Side-chain replacements in a nanobody modelled against an Aspergillus cyanovirin-N domain-containing protein

The starting design was a nanobody that sat with all three of its CDR loops against a largely loop-built surface of a cyanovirin-N domain-containing protein from Aspergillus. All structures and binding outcomes here were computed, and none has experimental support. Residues are numbered sequentially along each chain, without an antibody numbering scheme.

Target sequence: MSFHTSVNNLHINTRPGHTVLEGTTHDERGLEINSQILLDDYIGNSNGRFVWGGRNFSRSADKDTMTLRRTQHGAILRAPLLKDDETWTENQRINLSERIANVDGKLRVV

Starting nanobody: QVQLVESGGGLVQPGGSLRLSCVDSRSLRGVVLVNWYRQAPGKERELVAALTVRGDTEYADSVKGRFTISRDNAKNTVYLQMRDLKPEDTAVYYCNLAYKNGNYDDPWGQGTQVTVSS

A model of the two together, with the target as the first chain:
């Protein structure tokens, strides 16, 4: 639950269909390393809602308005999502800290 | 099995133009991301252009300003308009039509050859 406080320069990099979470972590020896995770391997879009265990949410998200905000409660990803009826939601949110952890300097979904 | 059919390639002189087309046996309904890739001999396949359902585009730096991706839902066809072609654009070009949840990640088709040579 606390990966968002143990990772420096936490941000997202987007391109059509792909959203990568990146940050600077420390390995077991205390050396800084860059770590990243492709969120599309773990997060989907179910009728305009983020879902853990889905895939490829970025294919139907508005990448130009997508944001990541670090808060005391987690790293919050926000984006409009395309619904099954082809209309767009308002900003949906997902707390990445729900399932992402810093495991020995590596970002992993747990 | 769904197959993508690319067409419109050929031999063209430097500075020339081609328009590639891509048709899926299914309609474009539900396609949320259109990609064009290319692969030159001895090189890895690279993304050339992408078009999202919201209309955003992305291009490889090597083709910006020269290539234009588009879709025509009435004709169930996606396009890559290539202008000012250069020898380094020589490759087999592949389209990829991605659906919202990834359940339709189809195999690559055979592609269409583009050869730019004087």

The binder's Leu33 (CDR1) and Ala50, Thr52 and Glu58 (CDR2) gathered around target Pro16. Further along CDR2, Val53 lay against target Leu82 and Trp88, Arg54 met target Asp62 and Trp88, and Asp56 rested on target Lys63 near Asp64. Binder Val32 (CDR1) and Ala98, Tyr99 and Lys100 (CDR3) engaged the target's helical Arg59 and Ser60, with Lys100 also reaching target Asp84.

1. Relative to the starting design, aspartate in place of Lys100 and arginine in place of Asn101 made a far poorer predicted binder. Lys100 had lain against target Ser60 and formed a salt bridge with Asp84, while Asn101 only grazed target Asn45, Arg55 and Asn56. The variant could not be placed reliably. Both replacements may have brought like charges together, though their effects were not separated.

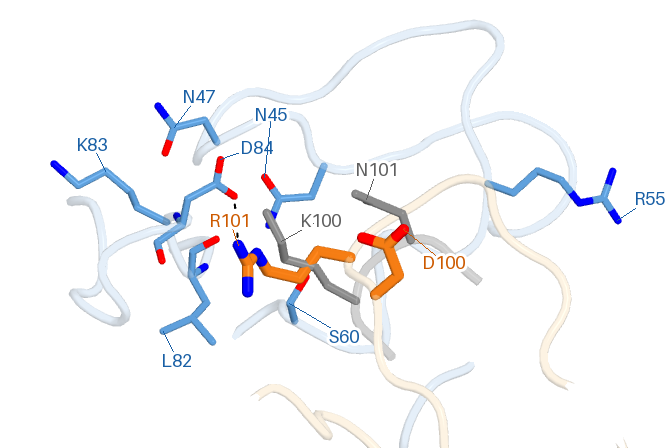
Aspartate at 100 and arginine at 101 near target Arg55, Ser60 and Asp84, with old side chains gray, new ones orange and target residues blue. In every panel, a dashed line is a polar contact in that particular model; the text follows the consensus of the predictions, so the two can differ.

2. Phenylalanine in place of Asp56 probably impaired recognition of the target, according to the model. It removed a negative charge near target Asp64, but no dependable pose emerged. An aromatic ring may be ill suited to the charged surface of target Lys63 and Asp64.

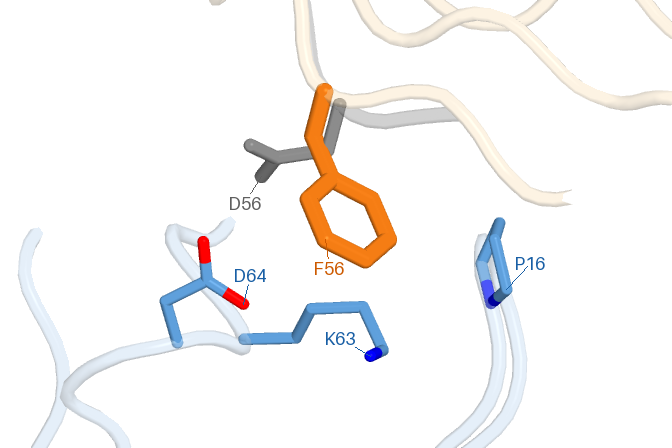
Phenylalanine at 56 with target Lys63 and Asp64.

3. With valine in place of Arg54 and serine in place of Glu58, the complex showed severely impaired predicted binding. Arg54 had paired with target Asp62 and lain against Trp88, and Glu58 had touched target Pro16. The variant's position was uncertain, but these shorter, neutral side chains plausibly gave up both reach and charge pairing.

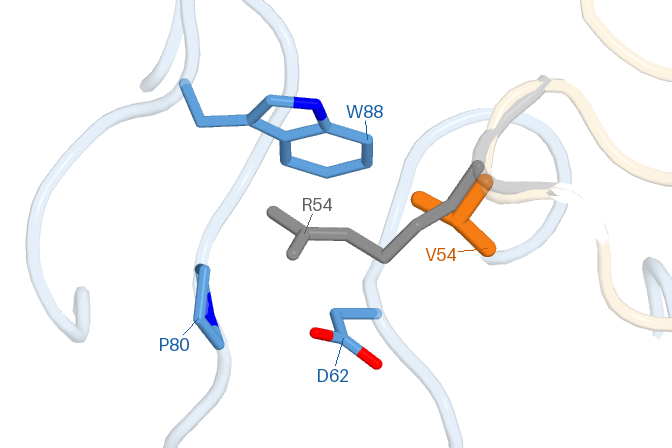
Valine at 54 with target Asp62 and Trp88.

4. Given arginine in place of Tyr99, predicted binding stayed about level, and the starting design was retained. Both residues hydrogen-bonded to target Arg59 through the binder's backbone, which probably explains why the side chain mattered little.

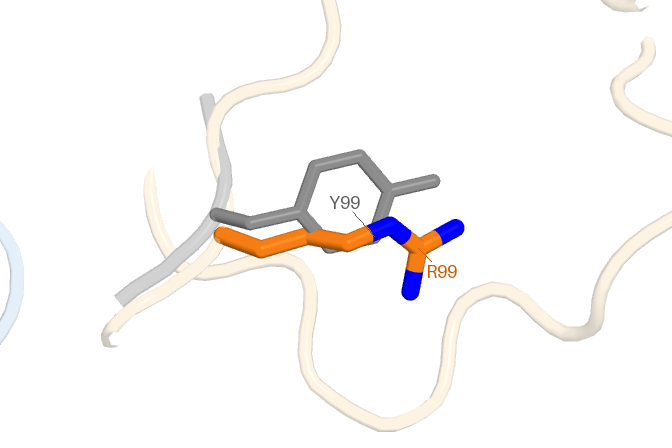
Arginine at 99, with no target residue close enough to be drawn.

5. The next variant carried isoleucine in place of Lys100 and threonine in place of Gly102; predicted binding was diminished, and its pose was unresolved. Isoleucine cannot reproduce the lysine's salt bridge to target Asp84. Threonine also added bulk where glycine had brushed target Asn56 and Arg59, so either replacement could have contributed.

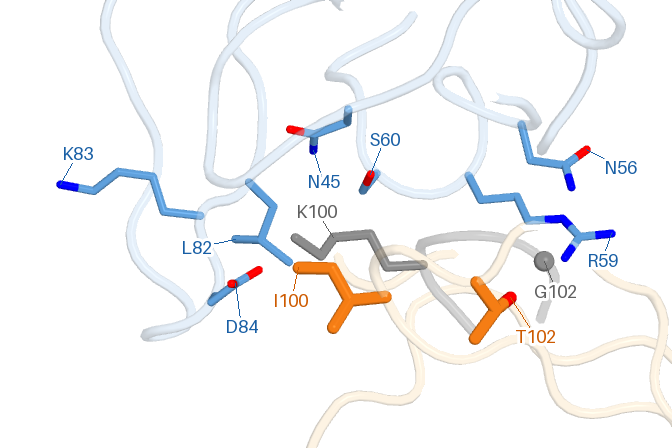
Isoleucine at 100 and threonine at 102 with target Asn56, Arg59, Ser60 and Asp84.

6. Compared with the starting design, aspartate in place of Asn103 made a poorer predicted binder. This CDR3 residue had no persistent contact with the target, and the variant had no reliable pose, so the contacts offered no explanation.

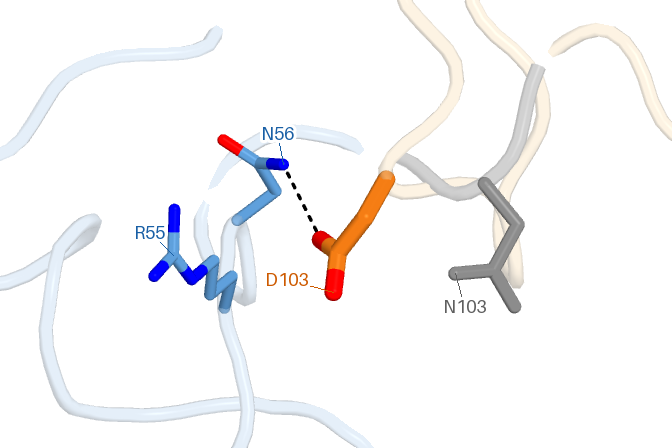
Aspartate at 103 with target Arg55 and Asn56.

7. In the model, arginine in place of Asp56 with aspartate in place of Asn103 greatly enhanced recognition, and this variant became the best design so far. Where Asp56 had faced a like charge, Arg56 lay against target Asp64 and formed a salt bridge with it. Asp103 only skimmed target Arg55. Elsewhere, binder Glu58 paired with target Lys63 and framework Leu47 reached target Pro16, while Val53 left target Leu82. Because Asp103 alone had been unfavorable, the gain most likely came from turning repulsion into attraction at position 56.

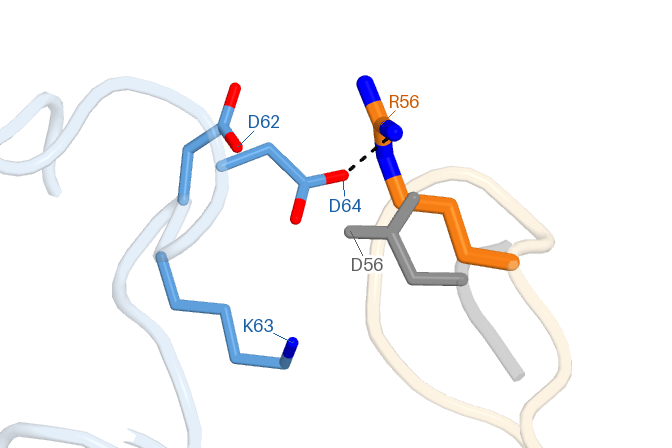
Arginine at 56 with target Asp62, Lys63 and Asp64.

8. With serine in place of Arg29, the complex showed weaker predicted binding than the best design so far. This CDR1 arginine had held no lasting contact, and serine made only a marginal one with target Glu86. The contacts did not account for the loss.

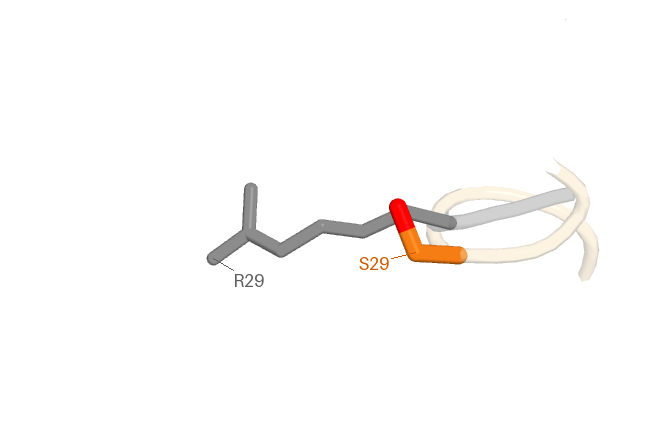
Serine at 29, with no target residue near enough to be drawn.

9. Given isoleucine in place of Arg54, predicted binding dropped. Isoleucine still lay against target Asp62 and Trp88, and binder Val53 gained contact with target Ser60, but the salt bridge to Asp62 was gone. Position 54 therefore appeared to need positive charge as well as packing.

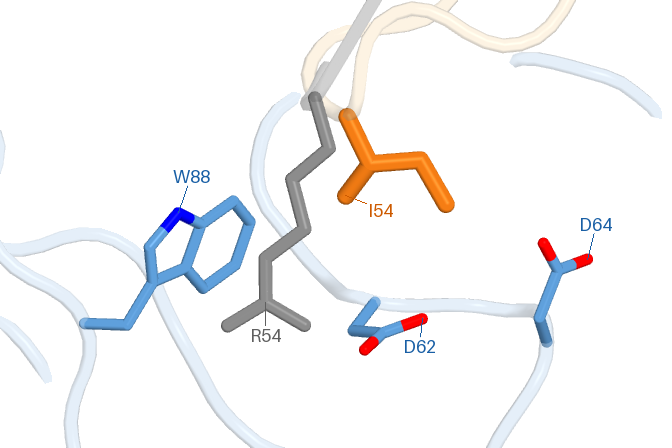
Isoleucine at 54 with target Asp62, Asp64 and Trp88.

10. The next variant carried leucine in place of Thr52; predicted binding was enhanced, making it the best design so far, with Arg56 and Asp103 carried along. Threonine had touched only target Pro16, whereas leucine also reached target Lys63. The longer nonpolar side chain probably filled the space between the proline ring and the lysine more fully.

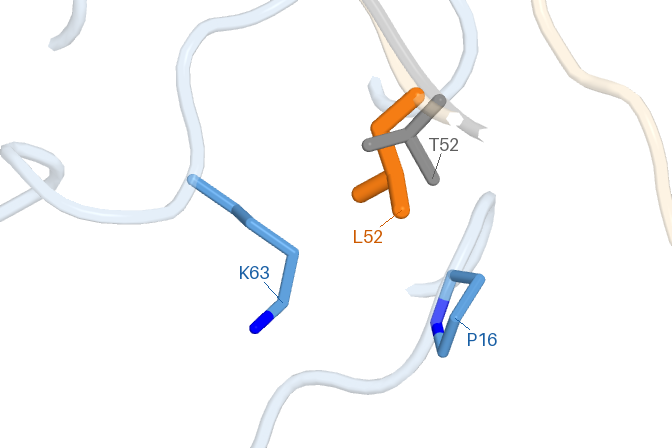
Leucine at 52 with target Pro16 and Lys63.

11. Relative to the best design so far, serine in place of Val53 and asparagine in place of Gly102 made a much poorer predicted binder. Position 53 still touched target Trp88, and position 102 kept the backbone hydrogen bond to target Arg59 that glycine had by then formed. Binder Asp103 gained a backbone hydrogen bond to target Arg55, while Arg54 lost its packing against target Asp62. Serine may cover an indole ring less well than valine, but these modest changes did not fully explain the loss.

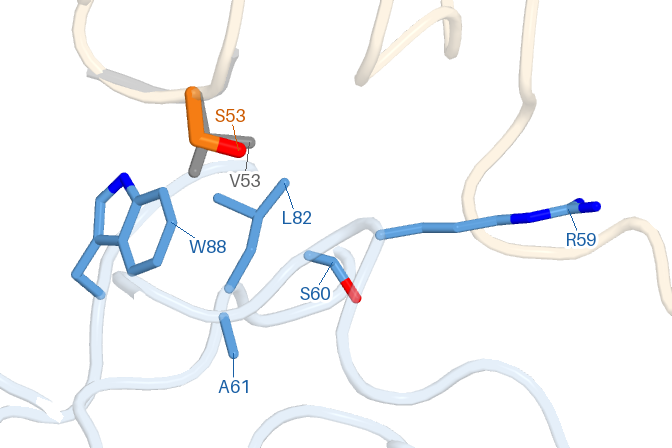
Serine at 53 with target Leu82 and Trp88.

12. According to the model, threonine in place of Leu33 and asparagine in place of Ala50 sharply impaired recognition, leaving no trustworthy pose. Both original residues had rested on target Pro16. Polar groups are probably poor partners for its ring, which offers them no hydrogen bond.

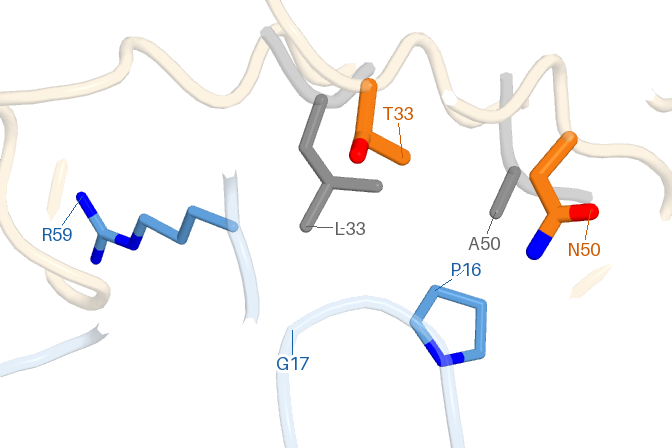
Threonine at 33 and asparagine at 50 with target Pro16 and Gly17.

13. With asparagine in place of Leu52 and isoleucine in place of Lys100, the complex showed greatly impaired predicted binding and no settled arrangement. Leu52 had spanned target Pro16 and Lys63, and Lys100 had lain along target Ser60 and Leu82 while pairing with Asp84. Giving up nonpolar cover and a salt bridge together was a plausible cause.

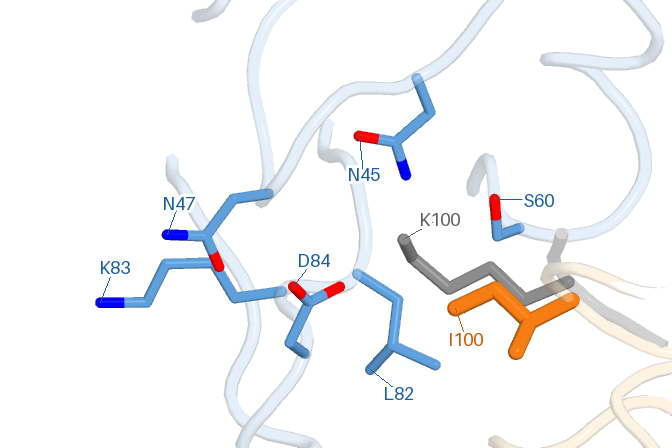
Isoleucine at 100 with target Ser60, Leu82 and Asp84.

14. Given threonine in place of Leu52 and serine in place of Arg56, predicted binding fell steeply. Threonine barely reached target Pro16 and missed Lys63. Serine only grazed target Asp64, whereas Arg56 had by then formed salt bridges with both Asp62 and Asp64. Both side chains seemed too short, and serine also lacked the complementary charge.

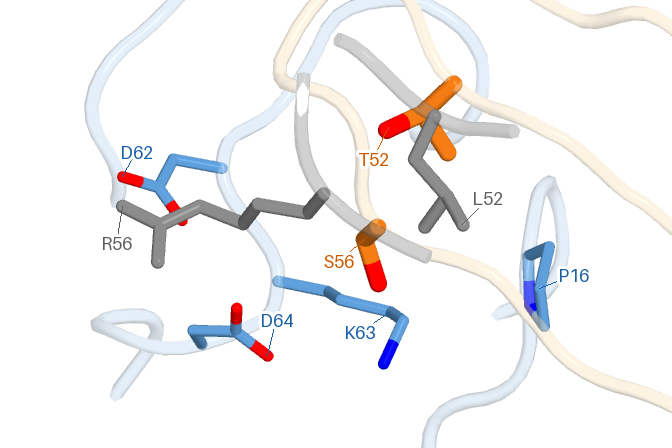
Threonine at 52 and serine at 56 with target Pro16, Asp62, Lys63 and Asp64.

15. The next variant carried tyrosine in place of Leu52 and methionine in place of Glu58; predicted binding was greatly diminished. Tyrosine touched target Pro16, Ala61 and Asp62 and hydrogen-bonded to the backbone of Lys63. Methionine lay against target Pro16 and Lys63 but lacked glutamate's salt bridge to that lysine. Binder Val32 and Val53 gained target Leu82 and Arg54 gained target Glu86, yet Val53 left target Trp88 and Arg54 lost Asp62 entirely. The new contacts apparently did not compensate for the broken charge pairs.

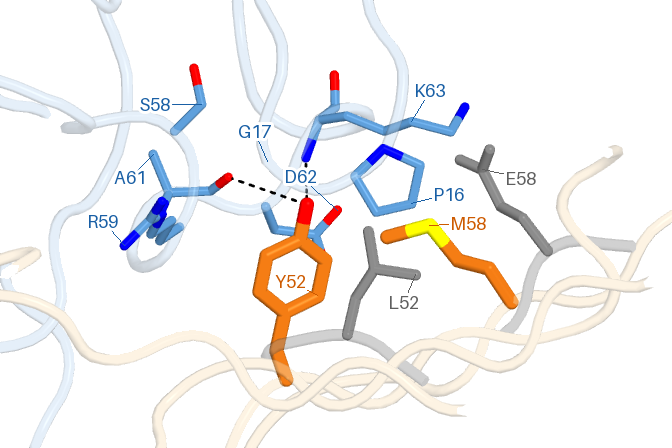
Tyrosine at 52 and methionine at 58 with target Pro16, Ala61, Asp62 and Lys63.

16. Against the best design so far, aspartate in place of Arg56 and histidine in place of Ala98 made a far poorer predicted binder. Histidine kept alanine's packing on target Arg59 and added a hydrogen bond, and binder Val53 gained target Ser60. Aspartate, however, exchanged the salt bridges to target Asp62 and Asp64 for a like charge beside Asp64. That reversal was the likelier cause, although histidine was never tested alone.

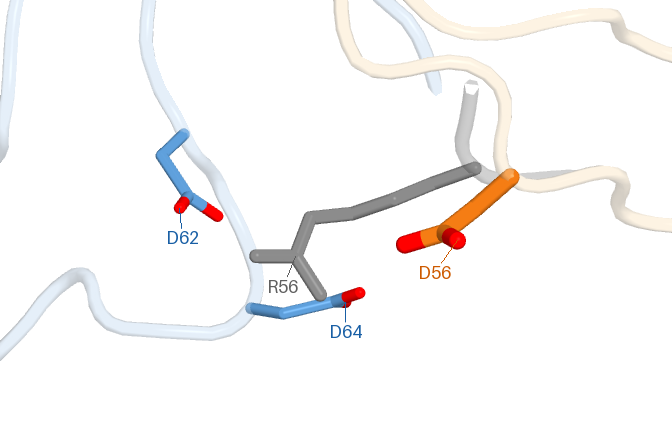
Aspartate at 56 with target Asp62 and Asp64.

The best design overall was variant 10, carrying Leu52, Arg56 and Asp103. It was predicted to bind far better than the starting design, with moderate confidence in the modelled interface.

Final nanobody: QVQLVESGGGLVQPGGSLRLSCVDSRSLRGVVLVNWYRQAPGKERELVAALLVRGRTEYADSVKGRFTISRDNAKNTVYLQMRDLKPEDTAVYYCNLAYKNGDYDDPWGQGTQVTVSS

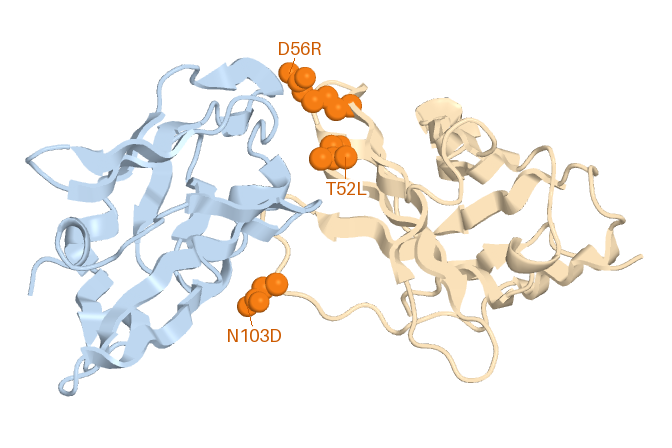
The final complex, with the target pale blue, the binder pale orange and side chains differing from the start as orange spheres.

Against this target, the predictions favored long, positively charged side chains facing the acidic residues: binder Arg54 for target Asp62 and Glu90, and Arg56 for target Asp62 and Asp64. They also favored nonpolar cover of target Pro16, with leucine at binder position 52 reaching on to Lys63. Evidence from paired replacements alone supported keeping binder Leu33 and Ala50 on that proline, Val53 on target Trp88, Glu58 opposite target Lys63 and Lys100 opposite target Asp84. Binder positions 99 and 102 held target Arg59 through the backbone, and 99 accepted either tyrosine or arginine. The predictions disfavored an acidic or aromatic residue at 56, polar replacements around target Pro16, and trading a salt bridge for extra packing.